Designing a minibinder against a PepSY-like domain

A protein surface built largely from beta strands poses a mixed chemical problem: a partner has to cover exposed nonpolar side chains while accommodating the charged ones beside them. The site considered here was such a surface, on the beta-lactamase-inhibitor-like PepSY-like domain-containing protein from Adhaeribacter.

Target sequence: MKKVIYTVLLVTGLSVSTFAADDYRYSKEVKASSIAKAQFNDLYTGATNVSWVVTDKFQKAFFNLDGVNMTAFYDLDGNHLATTQVGKTNQLSEVALARIAKTYKGYEISKVIQYNSESTVYFVDLKKGEKEVLVRVMPDNYVYFFKQLK

Starting minibinder, 69 residues: EDEFEDDDDGDEESFFREEVSKLFKRFVKLLKSAALSASNPKDFLAAFRKMVAVFKAMFEEIEEAFEDD

Co-folded model of the target and the binder:
Amino acid sequence: MKKVIYTVLLVTGLSVSTFAADDYRYSKEVKASSIAKAQFNDLYTGATNVSWVVTDKFQKAFFNLDGVNMTAFYDLDGNHLATTQVGKTNQLSEVALARIAKTYKGYEISKVIQYNSESTVYFVDLKKGEKEVLVRVMPDNYVYFFKQLK
Amino acid sequence: EDEFEDDDDGDEESFFREEVSKLFKRFVKLLKSAALSASNPKDFLAAFRKMVAVFKAMFEEIEEAFEDD
Repeated sequence: MKKVIYTVLLVTGLSVSTFAADDYRYSKEVKASSIAKAQFNDLYTGATNVSWVVTDKFQKAFFNLDGVNMTAFYDLDGNHLATTQVGKTNQLSEVALARIAKTYKGYEISKVIQYNSESTVYFVDLKKGEKEVLVRVMPDNYVYFFKQLK
Repeated sequence: EDEFEDDDDGDEESFFREEVSKLFKRFVKLLKSAALSASNPKDFLAAFRKMVAVFKAMFEEIEEAFEDD
């Protein structure tokens, strides 16, 4: 029973030590950045060229892992939100590609972004002349409108 | 007042709400047996709304990846 509890906490990326304050001297803002860096280093062992940017809403790390450039996003409390990387058209299933072609006739795929949270979503940039539409491909290969860009 | 909007004008908002819901369900699942449920409904809603705003800001950044400057 106790081992099951530890296993669940570890698998979900939540641990008692991650939530505990280690030093009273840390400010809330410094702790948030330190917590995010600690979770990042644990999740992305071997990352190189790491660069952090902090905004008033979130913090993000640009990095390279296994030759792939990635961006990991964290909230200000250090919780991982998502990790993105440049995707490729050939990562989309033939079913998803056919659905895009059927719904967005004459559109060309311009760029793909792989969005990883609990599951993988592909954001696909579609262009036709001056028109530009962003769609998302869900894990079940259904294609949904996301936003009109142009 | 109108911080919790159920807006059906775009799949964008629906996607953000789903992503936030997954994050909080994962956290709540770990604490499902916890004694926190009775005292937290307003605090949970406030945290949920804040997280939707965070996801919106995050995706504004991601959308810049589709703009070639």

All structures were computed, and the effect of each sequence change was inferred from the predicted interface rather than measured.

The starting binder laid helices 1 and 3 against the site. Each round introduced several mutations into the current lead, meaning the best binder so far, which at first was the starting design.

1. For this binder, F27->L, L30->E and F55->L were predicted to hinder binding. Binder positions 27 and 30, in helix 1, made no steady target contact before or after. In helix 3, binder F55 had rested on target L81, and the smaller leucine lost that contact. The pose shifted, and binder E19 lost its hydrogen bond to target S117. Reduced bulk at position 55 was a plausible cause, and the mutations were discarded.

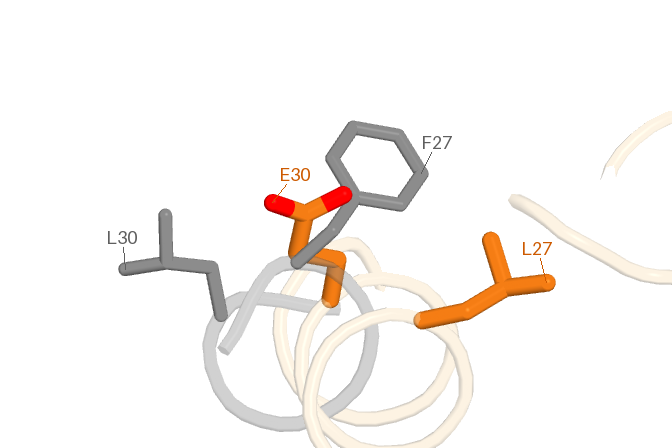
Binder L30->E and F27->L, with the old binder laid onto the new pose, old side chains gray and new ones orange; target residues, blue in close-ups, are here too distant to be drawn. These views use one predicted model apiece and draw its polar contacts as dashes; the text goes by what most predictions agree on, which may be fewer bonds.

2. Together, R26->K, F59->W and F66->D greatly weakened predicted binding. Binder R26 had formed a salt bridge with target E118. In helix 3, binder F59 had met target Y115, F123 and F146, while binder F66 lay against target K111, I113, F123, D125 and L134. The variant could not be placed reliably. Tryptophan may have fitted poorly, and aspartate would be costly to bury among nonpolar groups. The lead was unchanged.

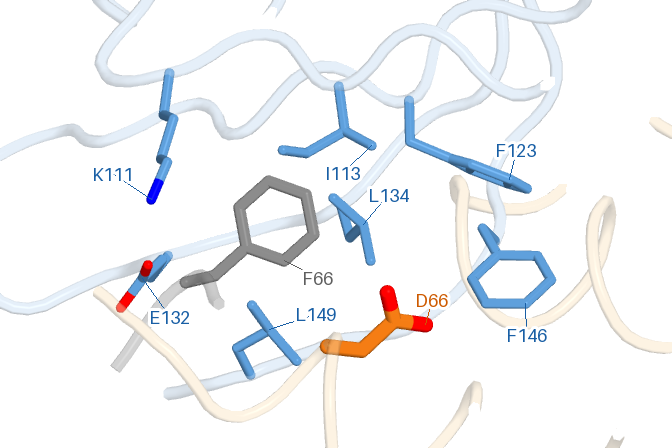
Binder F66->D, laid onto the earlier pose, near target K111, I113, F123 and L134.

3. For the variant with R26->S, L30->R and E63->D, binding was expected to be weaker than the current lead's. Serine at binder position 26 gave up the salt bridge to target E118, and arginine at position 30 found no steady partner. Binder D63, one methylene shorter than glutamate, kept the salt bridge to target K147 but no longer packed against it. Either loss could have contributed, and the variant was dropped.

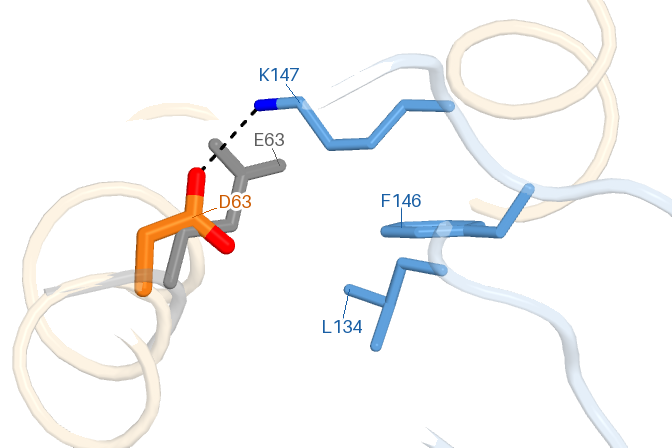
Binder E63->D beside target L134, F146 and K147.

4. When F15->D, M51->N and F59->Y were computed against the current lead, the outcome was strongly negative for binding. Binder F15 had reached from helix 1 to target Y115, F123, R136 and F146, sharing aromatic partners with binder F59, while binder M51 lay against target D75. No dependable pose emerged. All three mutations added polarity, which probably opposed burial, and none was kept.

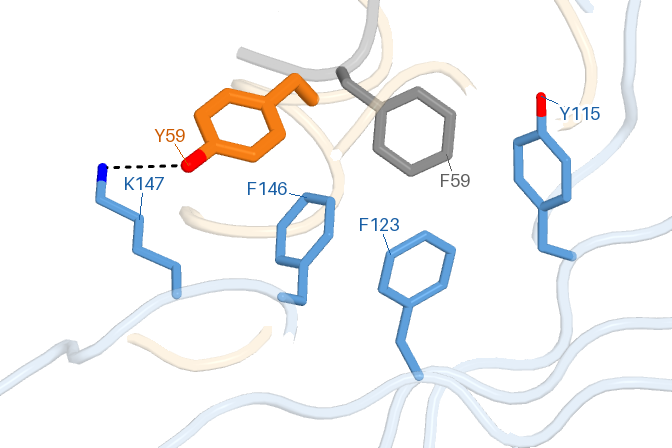
Binder F59->Y with target Y115, F123, F146 and K147.

5. As a result of E61->R, I62->M and F66->L, predicted affinity decreased sharply. In helix 3, binder E61 had paired with target K60, and binder I62 had sat against target F73, T84 and Y115. The new arrangement was uncertain. Arginine might have repelled the lysine, while flexible methionine and smaller leucine might have matched the surface less closely. The lead stood.

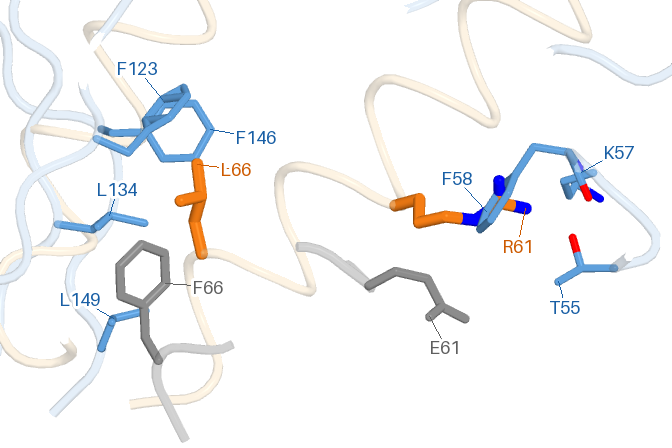
Binder F66->L and E61->R, laid onto the earlier pose, near target K57, F58, F123 and L134.

6. In this binder, E3->F, F59->L and A65->Q were predicted to hinder binding severely. Binder E3, in a loop, had lacked a steady partner, and binder A65 had made a backbone hydrogen bond to target K111. Removing the ring at binder position 59 was one possible cause, but without a trustworthy pose the larger side chain at position 65 could not be excluded. The variant was set aside.

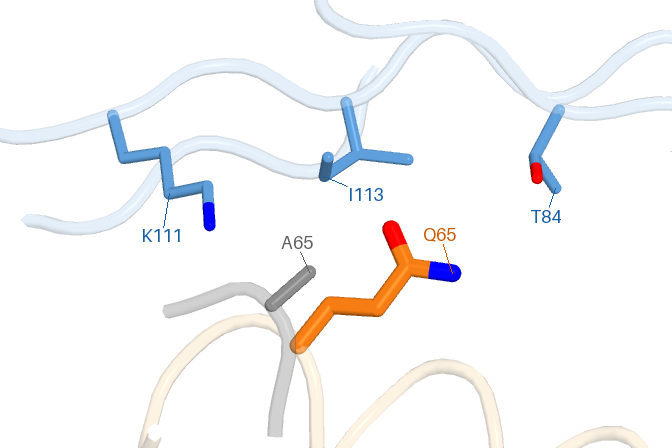
Binder A65->Q near target T84, K111 and I113.

7. The combination D11->G, L30->E and K50->R improved predicted binding. Binder D11, in helix 1, had lain against target F145, whereas glycine only grazed target R136, F145 and F146. Binder positions 30 and 50 still made no steady contact. Elsewhere, binder F4 gained packing with target Y104 and Y107, although binder R26 lost its salt bridge and binder M58 left target Y115. Removing a carboxylate from beside an aromatic ring may have helped, but the contacts did not settle the cause. All three mutations passed into the new lead.

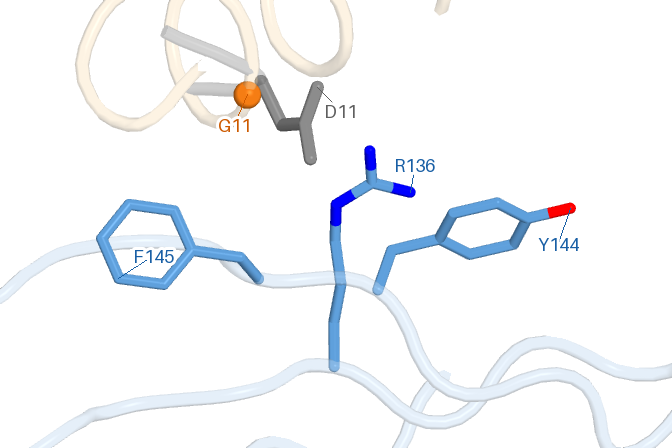
Binder D11->G beside target R136, Y144 and F145.

8. With F27->L, F59->L and E63->K, binding was expected to be far weaker than the current lead's. Binder F27 touched target N79 in this lead, and leucine did not. Binder L59 lost the steady aromatic contacts of its predecessor. Binder K63 packed against target F146 and K147, but put a positive charge beside the lysine where there had been a salt bridge. Lost packing and repulsion probably combined, and the lead was retained.

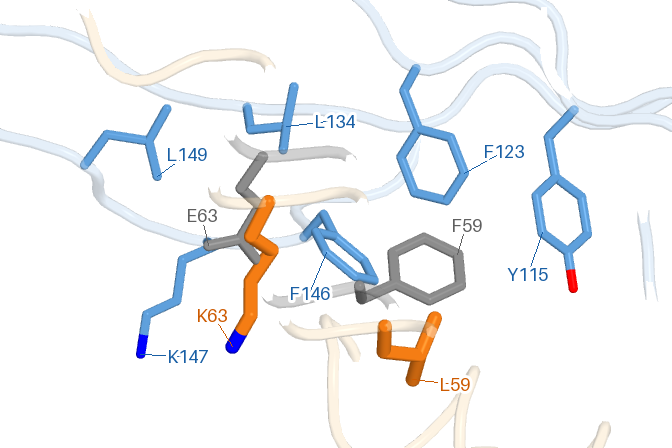
Binder E63->K and F59->L with target Y115, F123, F146 and K147.

9. Computed against the current lead, E3->F, E13->R and F59->L were strongly negative for binding. The variant had no reliable pose and was discarded. Neither binder E3 nor E13 had steadily touched the target, so suspicion fell on position 59. Leucine is hydrophobic, but lacks the broad, flat ring that had met target Y115, F123 and F146.

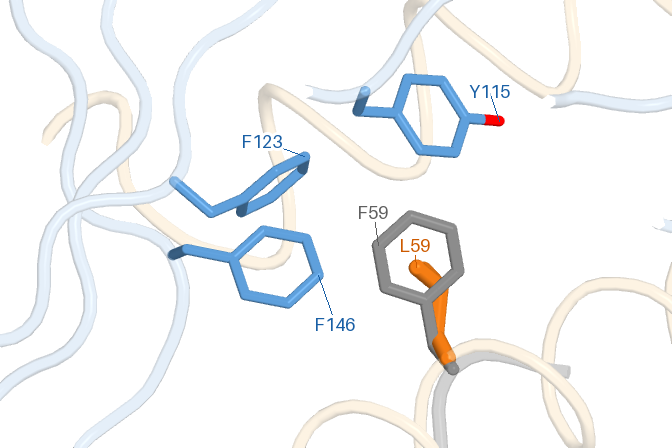
Binder F59->L, laid onto the earlier pose, among target Y115, F123 and F146.

10. Following K32->R, M51->Q and F66->I, predicted affinity fell steeply. Binder K32, in a loop, had only brushed target Q39 and N79, whereas binder M51 had rested on target D75 and binder F66 on target K111, I113, D125 and L134. No convincing placement was found. Branched isoleucine may have failed to cover the same patch, though glutamine could also have contributed. Nothing was carried forward.

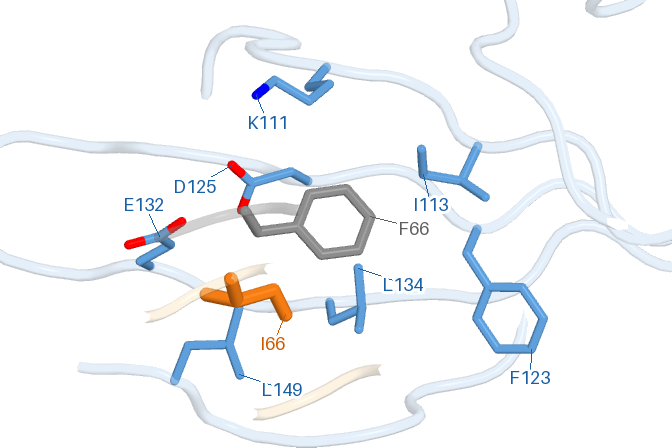
Binder F66->I, laid onto the earlier pose, near target K111, I113, D125 and L134.

11. For this binder, D8->S, A57->G and F59->Y were predicted to hinder binding greatly. Binder D8 had made no steady contact, but binder A57 had touched target K57 and F58. Glycine removed that methyl group and may have destabilized helix 3, while tyrosine added a hydroxyl that might have lacked a partner. The pose was too uncertain to distinguish these explanations, and the lead remained.

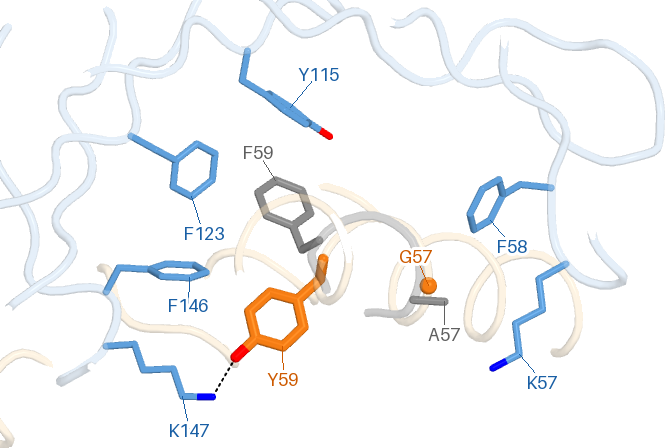
Binder F59->Y and A57->G with target K57, F58, Y115, F123 and F146.

12. Together, D6->N, D7->A and E61->A had essentially no effect on predicted binding. The two binder loop positions had offered little or no contact. Binder A61 lost the salt bridge to target K60 and only skimmed target F58, K60 and F73, while binder F4 left target Y104 and Y107. Those interactions therefore appeared dispensable in this setting. With no gain, the mutations were not adopted.

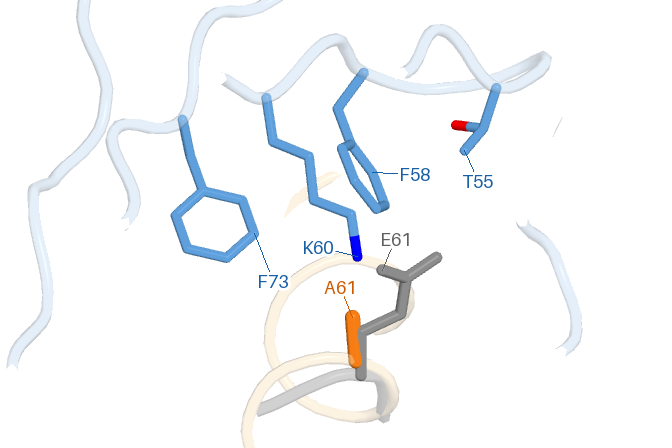
Binder E61->A near target T55, F58, K60 and F73.

13. For the variant carrying E1->Q, F15->Q and M51->N, binding was expected to be much weaker than the current lead's. Binder E1 had made only glancing contact with target K131, but binder F15 had nestled among target Y115, V121, F123, R136 and F146. Polar glutamine probably suited that hollow poorly, although the pose was unresolved and asparagine at binder position 51 may have shared the blame. The variant was dropped.

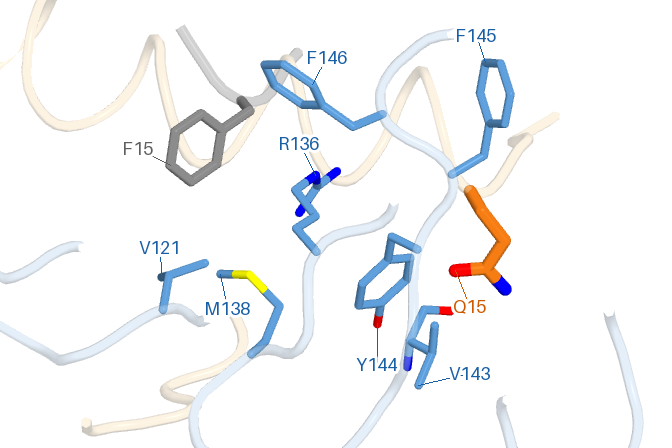
Binder F15->Q, laid onto the earlier pose, near target V121, R136, M138 and F146.

14. When S14->E, F27->L and A53->R were computed against the current lead, the outcome was positive for binding. The mutated positions did little to explain it: binder residue 14 still lacked a steady partner, 27 still met target N79, and 53 still grazed target K57. Along helix 1, however, binder E19 gained a hydrogen bond to target Y115, binder K22 packed against target E118, and binder R26 recovered its salt bridge. These gains may have outweighed the departure of binder F4 from target Y104 and Y107. The variant became the lead.

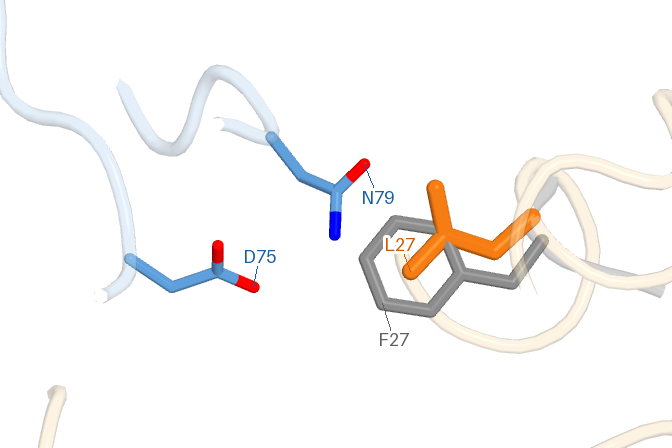
Binder F27->L beside target D75 and N79.

15. As a result of D9->S, M51->R and F59->L, predicted affinity decreased greatly. Binder position 9 made no steady contact either way. Binder R51 gave up packing against target D75 and only brushed target N79, while binder L59 kept target F146 but lost target Y115 and F123. The pose shifted, costing helix 1 some of its packing. A new salt bridge from binder R50 to target D77 apparently could not compensate, and the lead stood.

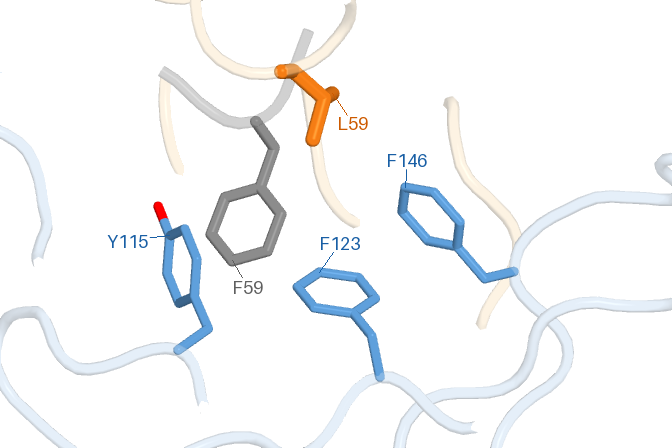
Binder F59->L with target Y115, F123 and F146.

16. In this binder, F15->Y, V54->W and E61->D were predicted to hinder binding severely. The variant could not be positioned with confidence. Tyrosine may have pushed a hydroxyl into the close surroundings of binder F15, which now included target M138. Tryptophan may have crowded the place where binder V54 met target K57. Shortening binder E61 seemed a less likely cause, since alanine had been tolerated there. The mutations were discarded.

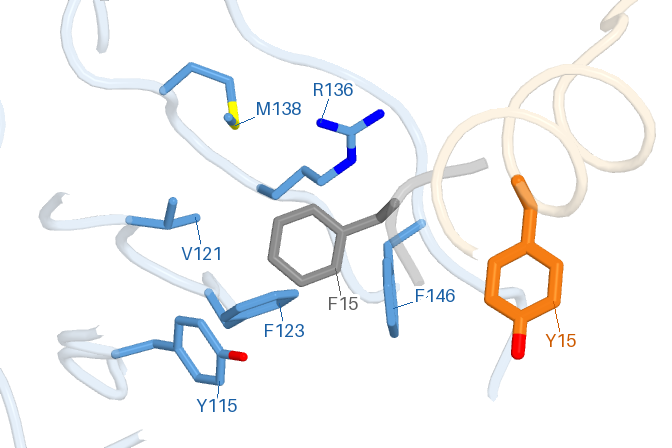
Binder F15->Y, laid onto the earlier pose, among target Y115, V121, F123, R136, M138 and F146.

The best design was the lead from round 14, carrying D11->G, S14->E, F27->L, L30->E, K50->R and A53->R. Its interface was modelled with confidence, and its predicted binding was far better than that of the starting design.

Final sequence: EDEFEDDDDGGEEEFFREEVSKLFKRLVKELKSAALSASNPKDFLAAFRRMVRVFKAMFEEIEEAFEDD

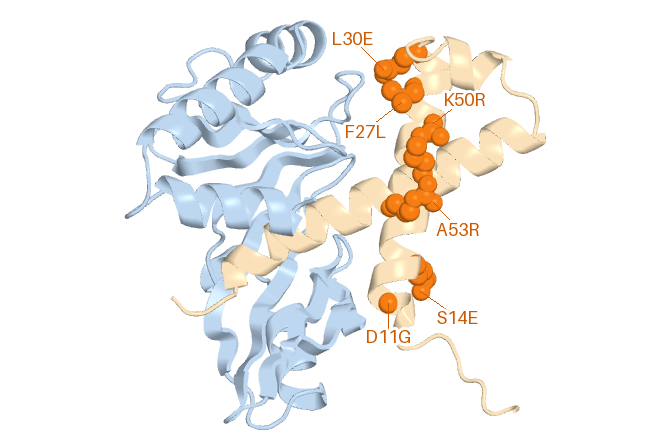
The whole final complex, with the target pale blue, the binder pale orange and side chains that differ from the start shown as orange spheres.

Against this target, the predictions favored phenylalanine at binder positions 15, 59 and 66. The first two shared target Y115, F123 and F146, and the third covered the adjoining patch around target I113 and L134. Every variant that replaced one of these rings fared far worse, even with another aromatic residue, although other mutations were always present. Nonpolar binder residues F55, M58 and I62 extended the packing across target F73, L81 and T84, with compact binder V54 and A57 beside target K57.

Around that core, the favored design offered complementary polar groups: binder E19 for target Y115 and S117, binder R26 for target E118, binder E63 for target K147, and binder D68 for target K127. The salt bridge from binder E61 appeared optional. The predictions argued against aliphatic, polar or larger replacements for the three phenylalanines, and against a positive charge facing target K147. They favored leaving the core intact and varying its margins, where both sets of improving mutations lay.